The starting design was a 92-residue helical minibinder directed against a bacterial ThuA-like domain-containing protein. All structures and changes in binding described here were predicted by computation rather than observed in experiments.

Target sequence: MKKALFVCGGWEGHQPEKIVQIFVGELAAHGLTCEVVKSLDSLADQALLTSYAFIFPCWTMGQLTPEQERGLNGAVRAGVGLAGVHGGMGDAFRGRLDYEWMVGGHFVGHPHVGDYTVRIIREAHPITAGLPASFAYKSEQYYMMMDPAVEVLADTAYTHEGQTIKMPVAWTKSWGKGRVFYNALGHHPDEFTHYAEARRLTVQGCLWTAGLI

Starting design: SQLSRDYNRAEDAEYELQQQGLSPSEFMARLAAVYASFGGNTKLQKIFEEAYEKVLEDAGLSEDDLDDLTKEEFNQFLVDLDDDIFDALLDQ

The two are predicted to dock like this:
């Protein structure tokens, strides 16, 4: 039986407990035992972390000690998956360079809050299986600074002062033997109820980092 | 937009206030000051003020009642406030 570790805390405005419970519930049907911790203490214990198939950080902002960063980075490098969403993963532990490098991107802001389109650009990937080629979304549109080493799965067009870029929404990255997945969607827990595409993308991302797909 | 960027700054400030161990009344006074800091009578400040009044009314509270809330009750108050602000921003 594979296990997953959810690390729940940080800025309460993202309602991390509700986010975590949605995915704990979704993953139960896929043969995972999900454990939830509400502190960063276990992240310093690399040996403990290697007992999990993947770790799901849900901890907007906050800080890691050097020992916690080393333990988490080391576990993923050794083969533990890392998967998460939105600010809980992409805006976690600001300025922790090894963490941010491992994730492959870092939240800068959401210059647009409103309607936008998410495009699926890797249609043959297990994570994107069953998703439409694009879907409408209404929420924060994250602007991310990106590692060029990521494999982008989904993106969105963002236009500022006449210049349009394709901002990654979801991606994968390798970190040693570990699989990393990130999805920028999901400001409010209700988004994962209302947008089946965002929920499915995240569940499949988690399963992929766990080696189950 | 400038509205979305100022909201992002207000979110950051709210997190920093949460780290300071403030009473609920002091917390709300400082948060209101953050929302007022984006150029006076802005759209974002009006959104905040309307959401704050609504959450107080829905909870049956006045500002004088805030320090009577438990930590858990005040956290839920803030979540309700944040949700109302976000919903109002989506309607812009």
């Amino acid at each position: 039986m594979k296990k997953a570790l959810f690390v729940c805390g940080g800025w309460e405005g993202h309602q991390p407990e509700k986010i975590v419970q949605i995915f704990v519930g979704e993953l139960a049907a896929h043969g995972l035992t999900c454990e939830v911790v509400k502190s960063l203490d276990s992240l310093a214990d690399q040996a403990l972390l290697t007992s999990y198939a993947f770790i799901f950080p849900c901890w907007t902002m906050g800080q890691l000690t050097p020992e916690q960063e080393r333990g988490l980075n080391g576990a993923v490098r050794a083969g533990v998956g890392l998967a998460g969403v939105h600010g809980g993963m992409g805006d976690a532990f600001r300025g922790r360079l090894d963490y941010e490098w491992m994730v492959g991107g870092h939240f800068v802001g959401h210059p647009h809050v409103g309607d936008y389109t998410v495009r699926i650009i890797r249609e043959a990937h297990p994570i994107t299986a069953g998703l439409p080629a694009s879907f409408a979304y209404k929420s924060e549109q994250y602007y991310m600074m990106m590692d060029p080493a990521v494999e982008v799965l989904a993106d969105t067009a963002y236009t500022h002062e006449g210049q349009t870029i394709k901002m990654p929404v979801a991606w994968t990255k390798s970190w040693g033997k570990g699989r990393v997945f990130y999805n920028a969607l999901g400001h409010h827990p209700d988004e994962f109820t209302h947008y089946a595409e965002a929920r499915r993308l995240t569940v499949q991302g988690c399963l992929w980092t766990a080696g189950l797909i | 937009s400038q509205l979305s960027r100022d909201y992002n700054r207000a979110e950051d400030a709210e997190y920093e206030l949460q780290q300071q161990g403030l009473s609920p009344s002091e917390f709300m006074a400082r948060l209101a000051a953050v929302y007022a800091s984006f150029g006076g009578n802005t759209k974002l400040q009006k959104i905040f003020e309307e959401a704050y009044e609504k959450v107080l009314e829905d909870a049956g509270l006045s500002e004088d009642d805030l320090d009577d809330l438990t930590k858990e009750e005040f956290n839920q108050f803030l979540v309700d406030l944040d949700d109302d602000i976000f919903d109002a921003l989506l309607d812009q």

The binder met the target mainly through helices 1 and 5. Helix 1 ran along the target's H110–H112 loop and reached target W11 and M61, with binder D12 forming a salt bridge to target R94. On helix 5, D83 hydrogen-bonded to target Q15 and H188, while F86 and L90 lay against target V113 and S139.

## Trial 1: S4A and Y7Q

In helix 1, S4 touched target P111 and H112 and hydrogen-bonded to the V113 backbone, while Y7 rested on target H110. The mutations strengthened the modelled interaction, and this variant became the parent sequence. A4 fitted against target P111, H112 and V113, Q7 only grazed H110, and binder L89 gained contact with V113. A small nonpolar residue may suit position 4, although neither mutation was tested alone.

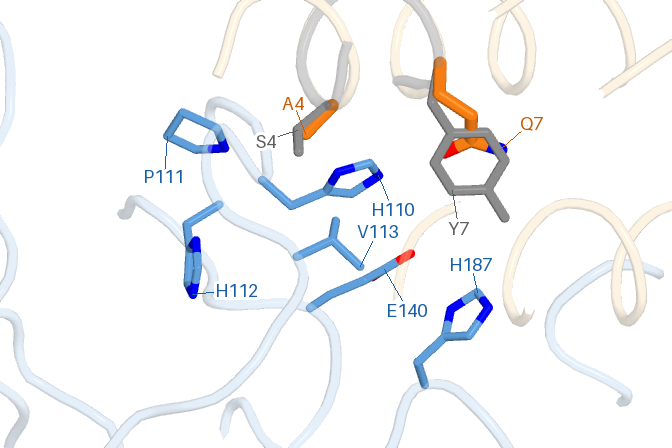
S4A and Y7Q near target H110–V113, with old side chains in gray, new ones in orange and target residues in blue. Each close-up shows one of several predicted models, with close polar atoms joined by dashes; the text counts only contacts that most of the models share.

## Trial 2: D83R and F86V

In the parent's helix 5, D83 hydrogen-bonded to target H188, and F86 contacted target V113, S139 and H187. The modelled interaction became weaker. R83 formed a salt bridge with target D190, but V86 reached only H187, suggesting that the new charge pair could not replace the lost ring packing and hydrogen bond.

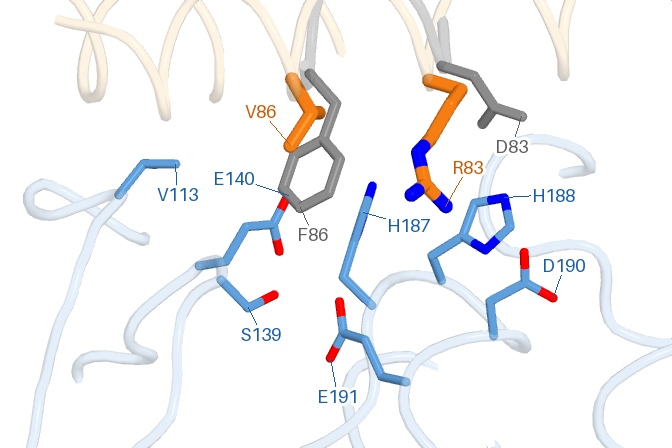
D83R and F86V beside target V113, S139, H187, H188 and D190.

## Trial 3: L3E and T42D

Neither L3 in helix 1 nor T42 in helix 3 touched the target consistently. Predicted binding was essentially unchanged, and the parent sequence was retained. Both acidic replacements also stayed off the interface. Shifts elsewhere, including a salt bridge from binder R5 to target E161, brought no net benefit.

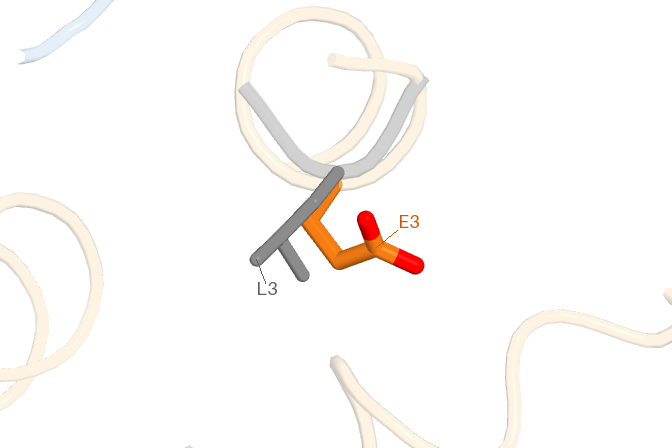
L3E, with no target residue near enough to be drawn.

## Trial 4: E11L and Y15E

Both original helix 1 residues lay against target W11. E11 also hydrogen-bonded to target H110 and sat near E140, while Y15 touched target M61 and hydrogen-bonded to the G62 backbone. The modelled interaction was far weaker. The variant could not be placed reliably, leaving its contacts unknown. Removing the hydrogen-bonding groups and putting a charge beside tryptophan and methionine were plausible causes.

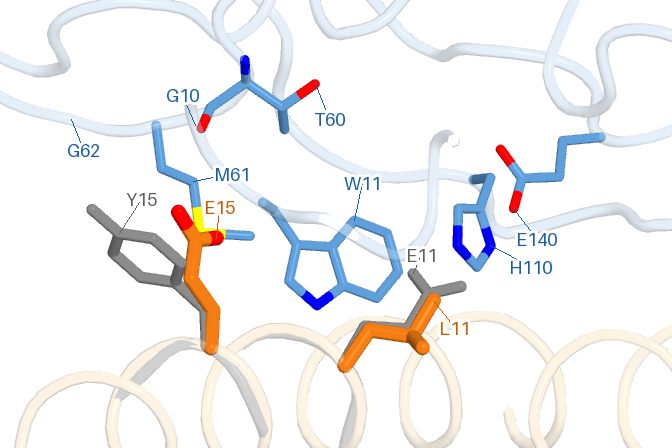
E11L and Y15E laid onto the parent's pose, near target W11, M61, G62, H110 and E140.

## Trial 5: N8S and G39P

N8 in helix 1 contacted target F107 and H110 and hydrogen-bonded to the H110 backbone; G39 lay in a binder loop off the interface. The modelled interaction grew stronger, and both mutations entered the parent sequence. S8 hydrogen-bonded to both the backbone and side chain of target H110, and binder A4 and Q7 gained hydrogen bonds to that residue. The smaller serine probably let the helix settle against the loop, though P39 may also have contributed.

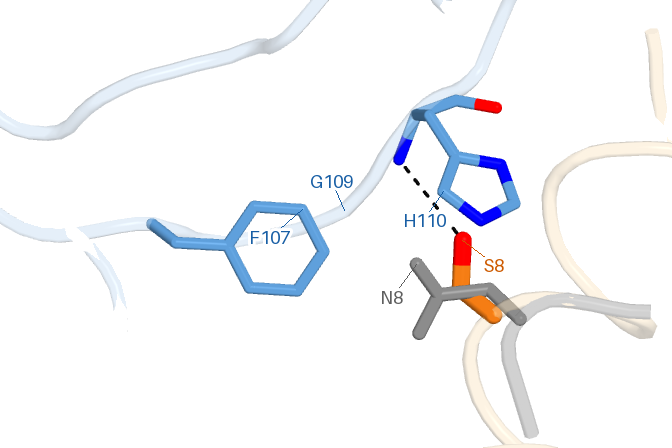
N8S beside target F107, G109 and H110.

## Trial 6: L89E and L90V

Both helix 5 leucines touched target V113, and L90 also reached target K138 and S139. Replacing them weakened the modelled interaction. E89 still met V113, but V90 kept only K138, and helix 1 lost some contacts with target H110. A charged residue and a shorter one probably covered this patch less well.

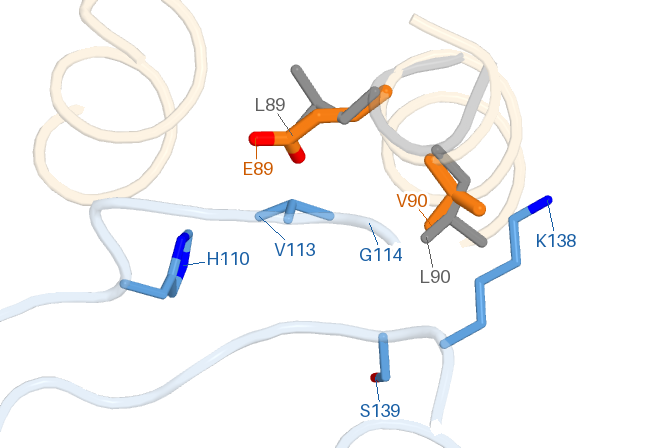
L89E and L90V near target V113, K138 and S139.

## Trial 7: A4Y and D83R

A4 sat against target P111–V113, and D83 hydrogen-bonded to target Q15 and H188. The result was a weaker modelled interaction. Y4 preserved the alanine's contacts, whereas R83 gave up the aspartate's hydrogen bonds and again paired with target D190. That exchange may have been unfavorable, but a cost from tyrosine's bulk could not be excluded.

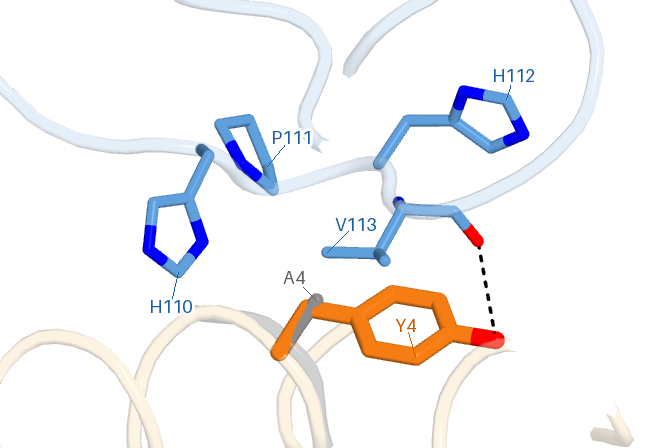
A4Y against target H110, P111, H112 and V113.

## Trial 8: Q7S and S8H

Q7 and S8 both hydrogen-bonded to target H110. With these mutations, the modelled interaction weakened. S7 scarcely reached H110, and H8 lay on target F107, G109 and H110 without the serine's hydrogen bonds. The added surface contact apparently did not make up for those polar bonds.

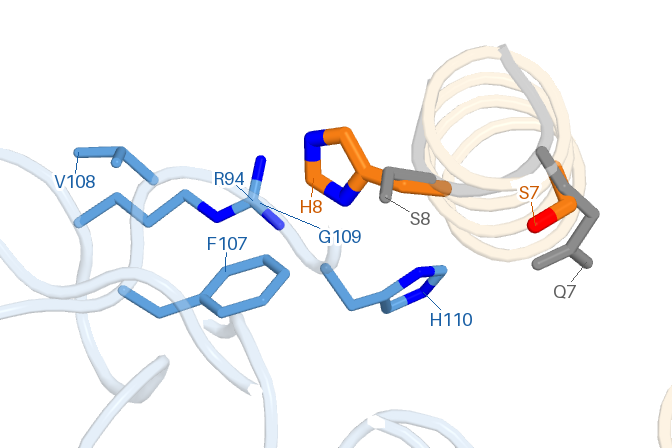
Q7S and S8H alongside target F107–H110.

## Trial 9: R5Y and Y15L

In helix 1, R5 touched target P111, while Y15 covered target W11 and M61 and bonded to the G62 backbone. Predicted binding was weaker than the parent's. Y5 and L15 kept the packing partners, but leucine has no hydroxyl to offer G62. This loss may have mattered, as may the hydrogen bonds lost by binder Q7 and D83.

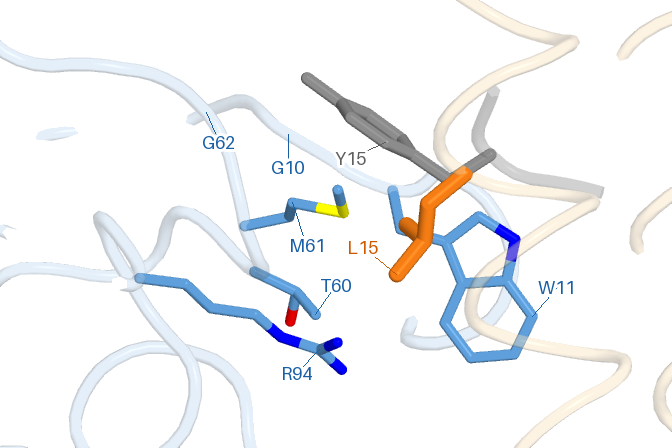
Y15L near target W11, M61 and G62.

## Trial 10: F86E and L90F

F86 contacted target V113, S139, E140 and H187, and L90 met target V113, K138 and S139. The modelled interaction lost strength. F90 extended its contacts to target G114, but E86 touched only target E140. Repulsion between the carboxylates and loss of the ring at position 86 were the likely costs.

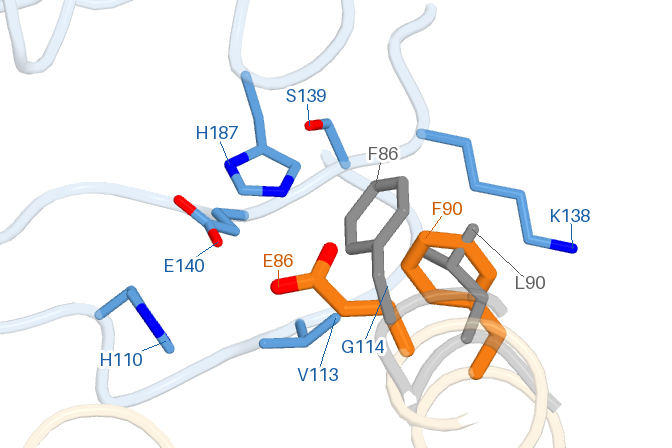
F86E and L90F beside target V113, G114, K138–E140 and H187.

## Trial 11: S1K and D82I

The binder's N-terminal S1 made a backbone-to-backbone hydrogen bond with target P111, and D82 in helix 5 brushed target W11 and G13. This pair made the modelled interaction weaker. I82 sat more firmly on W11 and G13, but K1 lost the backbone bond, and binder Q7 and S8 lost bonds to target H110. Loosening of helix 1 may have outweighed the new packing.

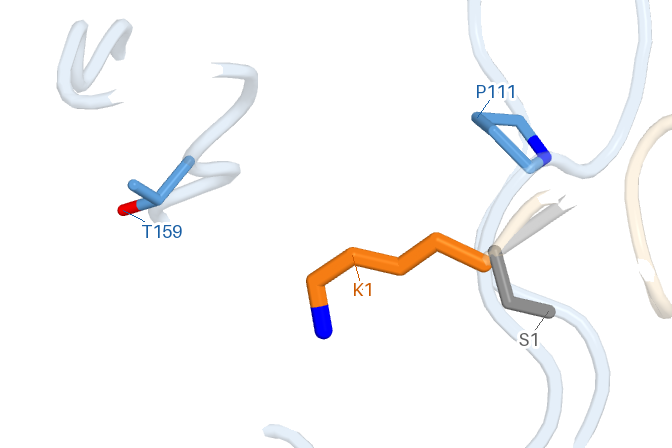
S1K near target P111 and T159.

## Trial 12: E14A and F86Y

E14 in helix 1 touched and hydrogen-bonded to target W11, while F86 lay among target V113, S139, E140 and H187. The modelled interaction became much weaker. A14 made no lasting contact, and Y86 hydrogen-bonded to target S139 and E191 while helix 1 lost contacts with target H110. Accommodating the hydroxyl may have shifted the binder, compounding the loss at W11.

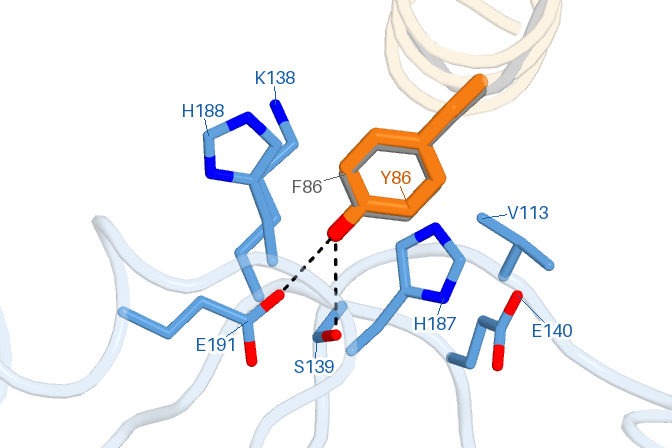
F86Y among target V113, S139, H187 and E191.

## Trial 13: E11N and F27A

E11 touched target W11 and hydrogen-bonded to H110, close to the like-charged target E140; F27 in helix 2 had no stable target contact. A stronger modelled interaction followed, and both mutations joined the parent sequence. N11 stayed against W11 without the H110 bond, and A27 remained off the interface. Relief of charge repulsion was the likely benefit, although the effect of F27A was not separated.

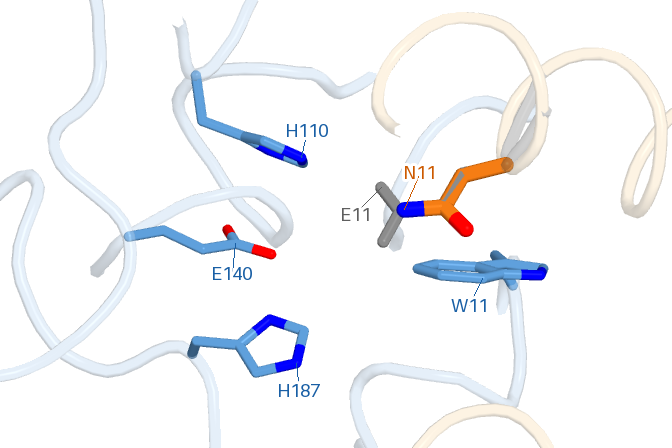
E11N beside target W11, H110 and E140.

## Trial 14: Q7Y and F86Y

Q7 hydrogen-bonded to target H110, and F86 still occupied the patch around target V113 and H187. The modelled interaction weakened sharply. Y7 rested on H110 without a hydrogen bond, and Y86 again bonded to target S139 and E191. The large losses in both variants containing F86Y suggested that a hydroxyl fits poorly here, though it was never tested alone.

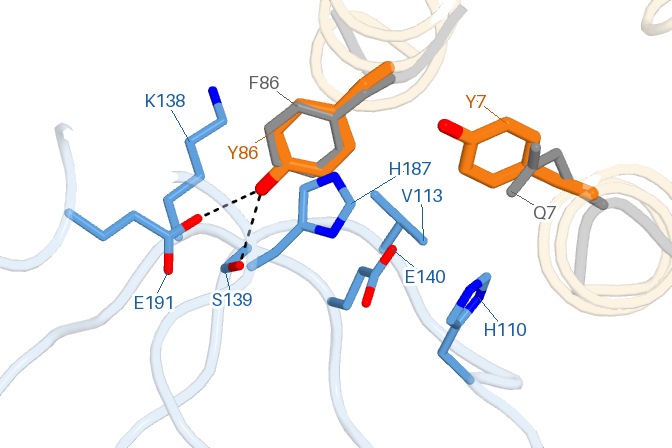
Q7Y and F86Y near target H110, V113, S139, H187 and E191.

## Trial 15: R5L and S8M

R5 lay against target P111, and S8 hydrogen-bonded to target H110. The variant's modelled interaction was weaker. L5 kept the P111 contact, while M8 spread over target F107, G109 and H110 without hydrogen bonds, and binder A4 and Q7 lost contacts. As with histidine, a larger residue at position 8 probably held the helix away from the loop.

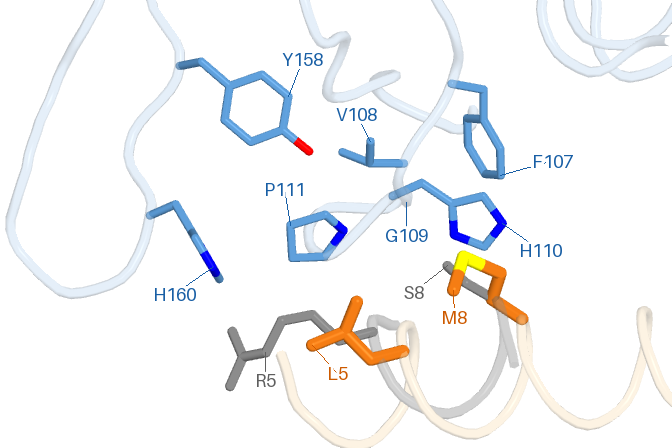
R5L and S8M alongside target F107–P111.

## The best design and what the predictions favor

The best design came from trial 13 and carried S4A, Y7Q, N8S, E11N, F27A and G39P. Its interface was predicted with confidence, and its modelled interaction was far stronger than that of the starting design.

Final design: SQLARDQSRANDAEYELQQQGLSPSEAMARLAAVYASFPGNTKLQKIFEEAYEKVLEDAGLSEDDLDDLTKEEFNQFLVDLDDDIFDALLDQ

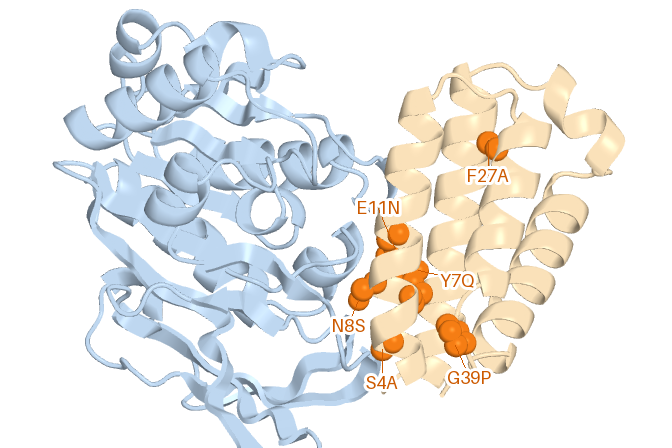
The final complex, with the target in pale blue, the binder in pale orange and side chains that differ from the start as orange spheres.

Because mutations came in pairs, preferences at single positions are inferences. On helix 1, the predictions favor alanine at position 4, glutamine at 7 and a small hydrogen-bonding serine at 8, all against the target's H110 loop. Around target W11, they favor neutral asparagine at 11, with glutamate kept at 14 and tyrosine at 15. On helix 5, they favor a hydrogen-bonding aspartate at 83, and phenylalanine at 86 with leucines at 89 and 90 to cover target V113.

The predictions argue against bulk at binder position 8, negative charge at 15 or near target E140, arginine at 83, and a shortened or hydroxyl-bearing side chain at 86. They favor preserving the close fit at target H110 and V113 over adding contacts at its expense.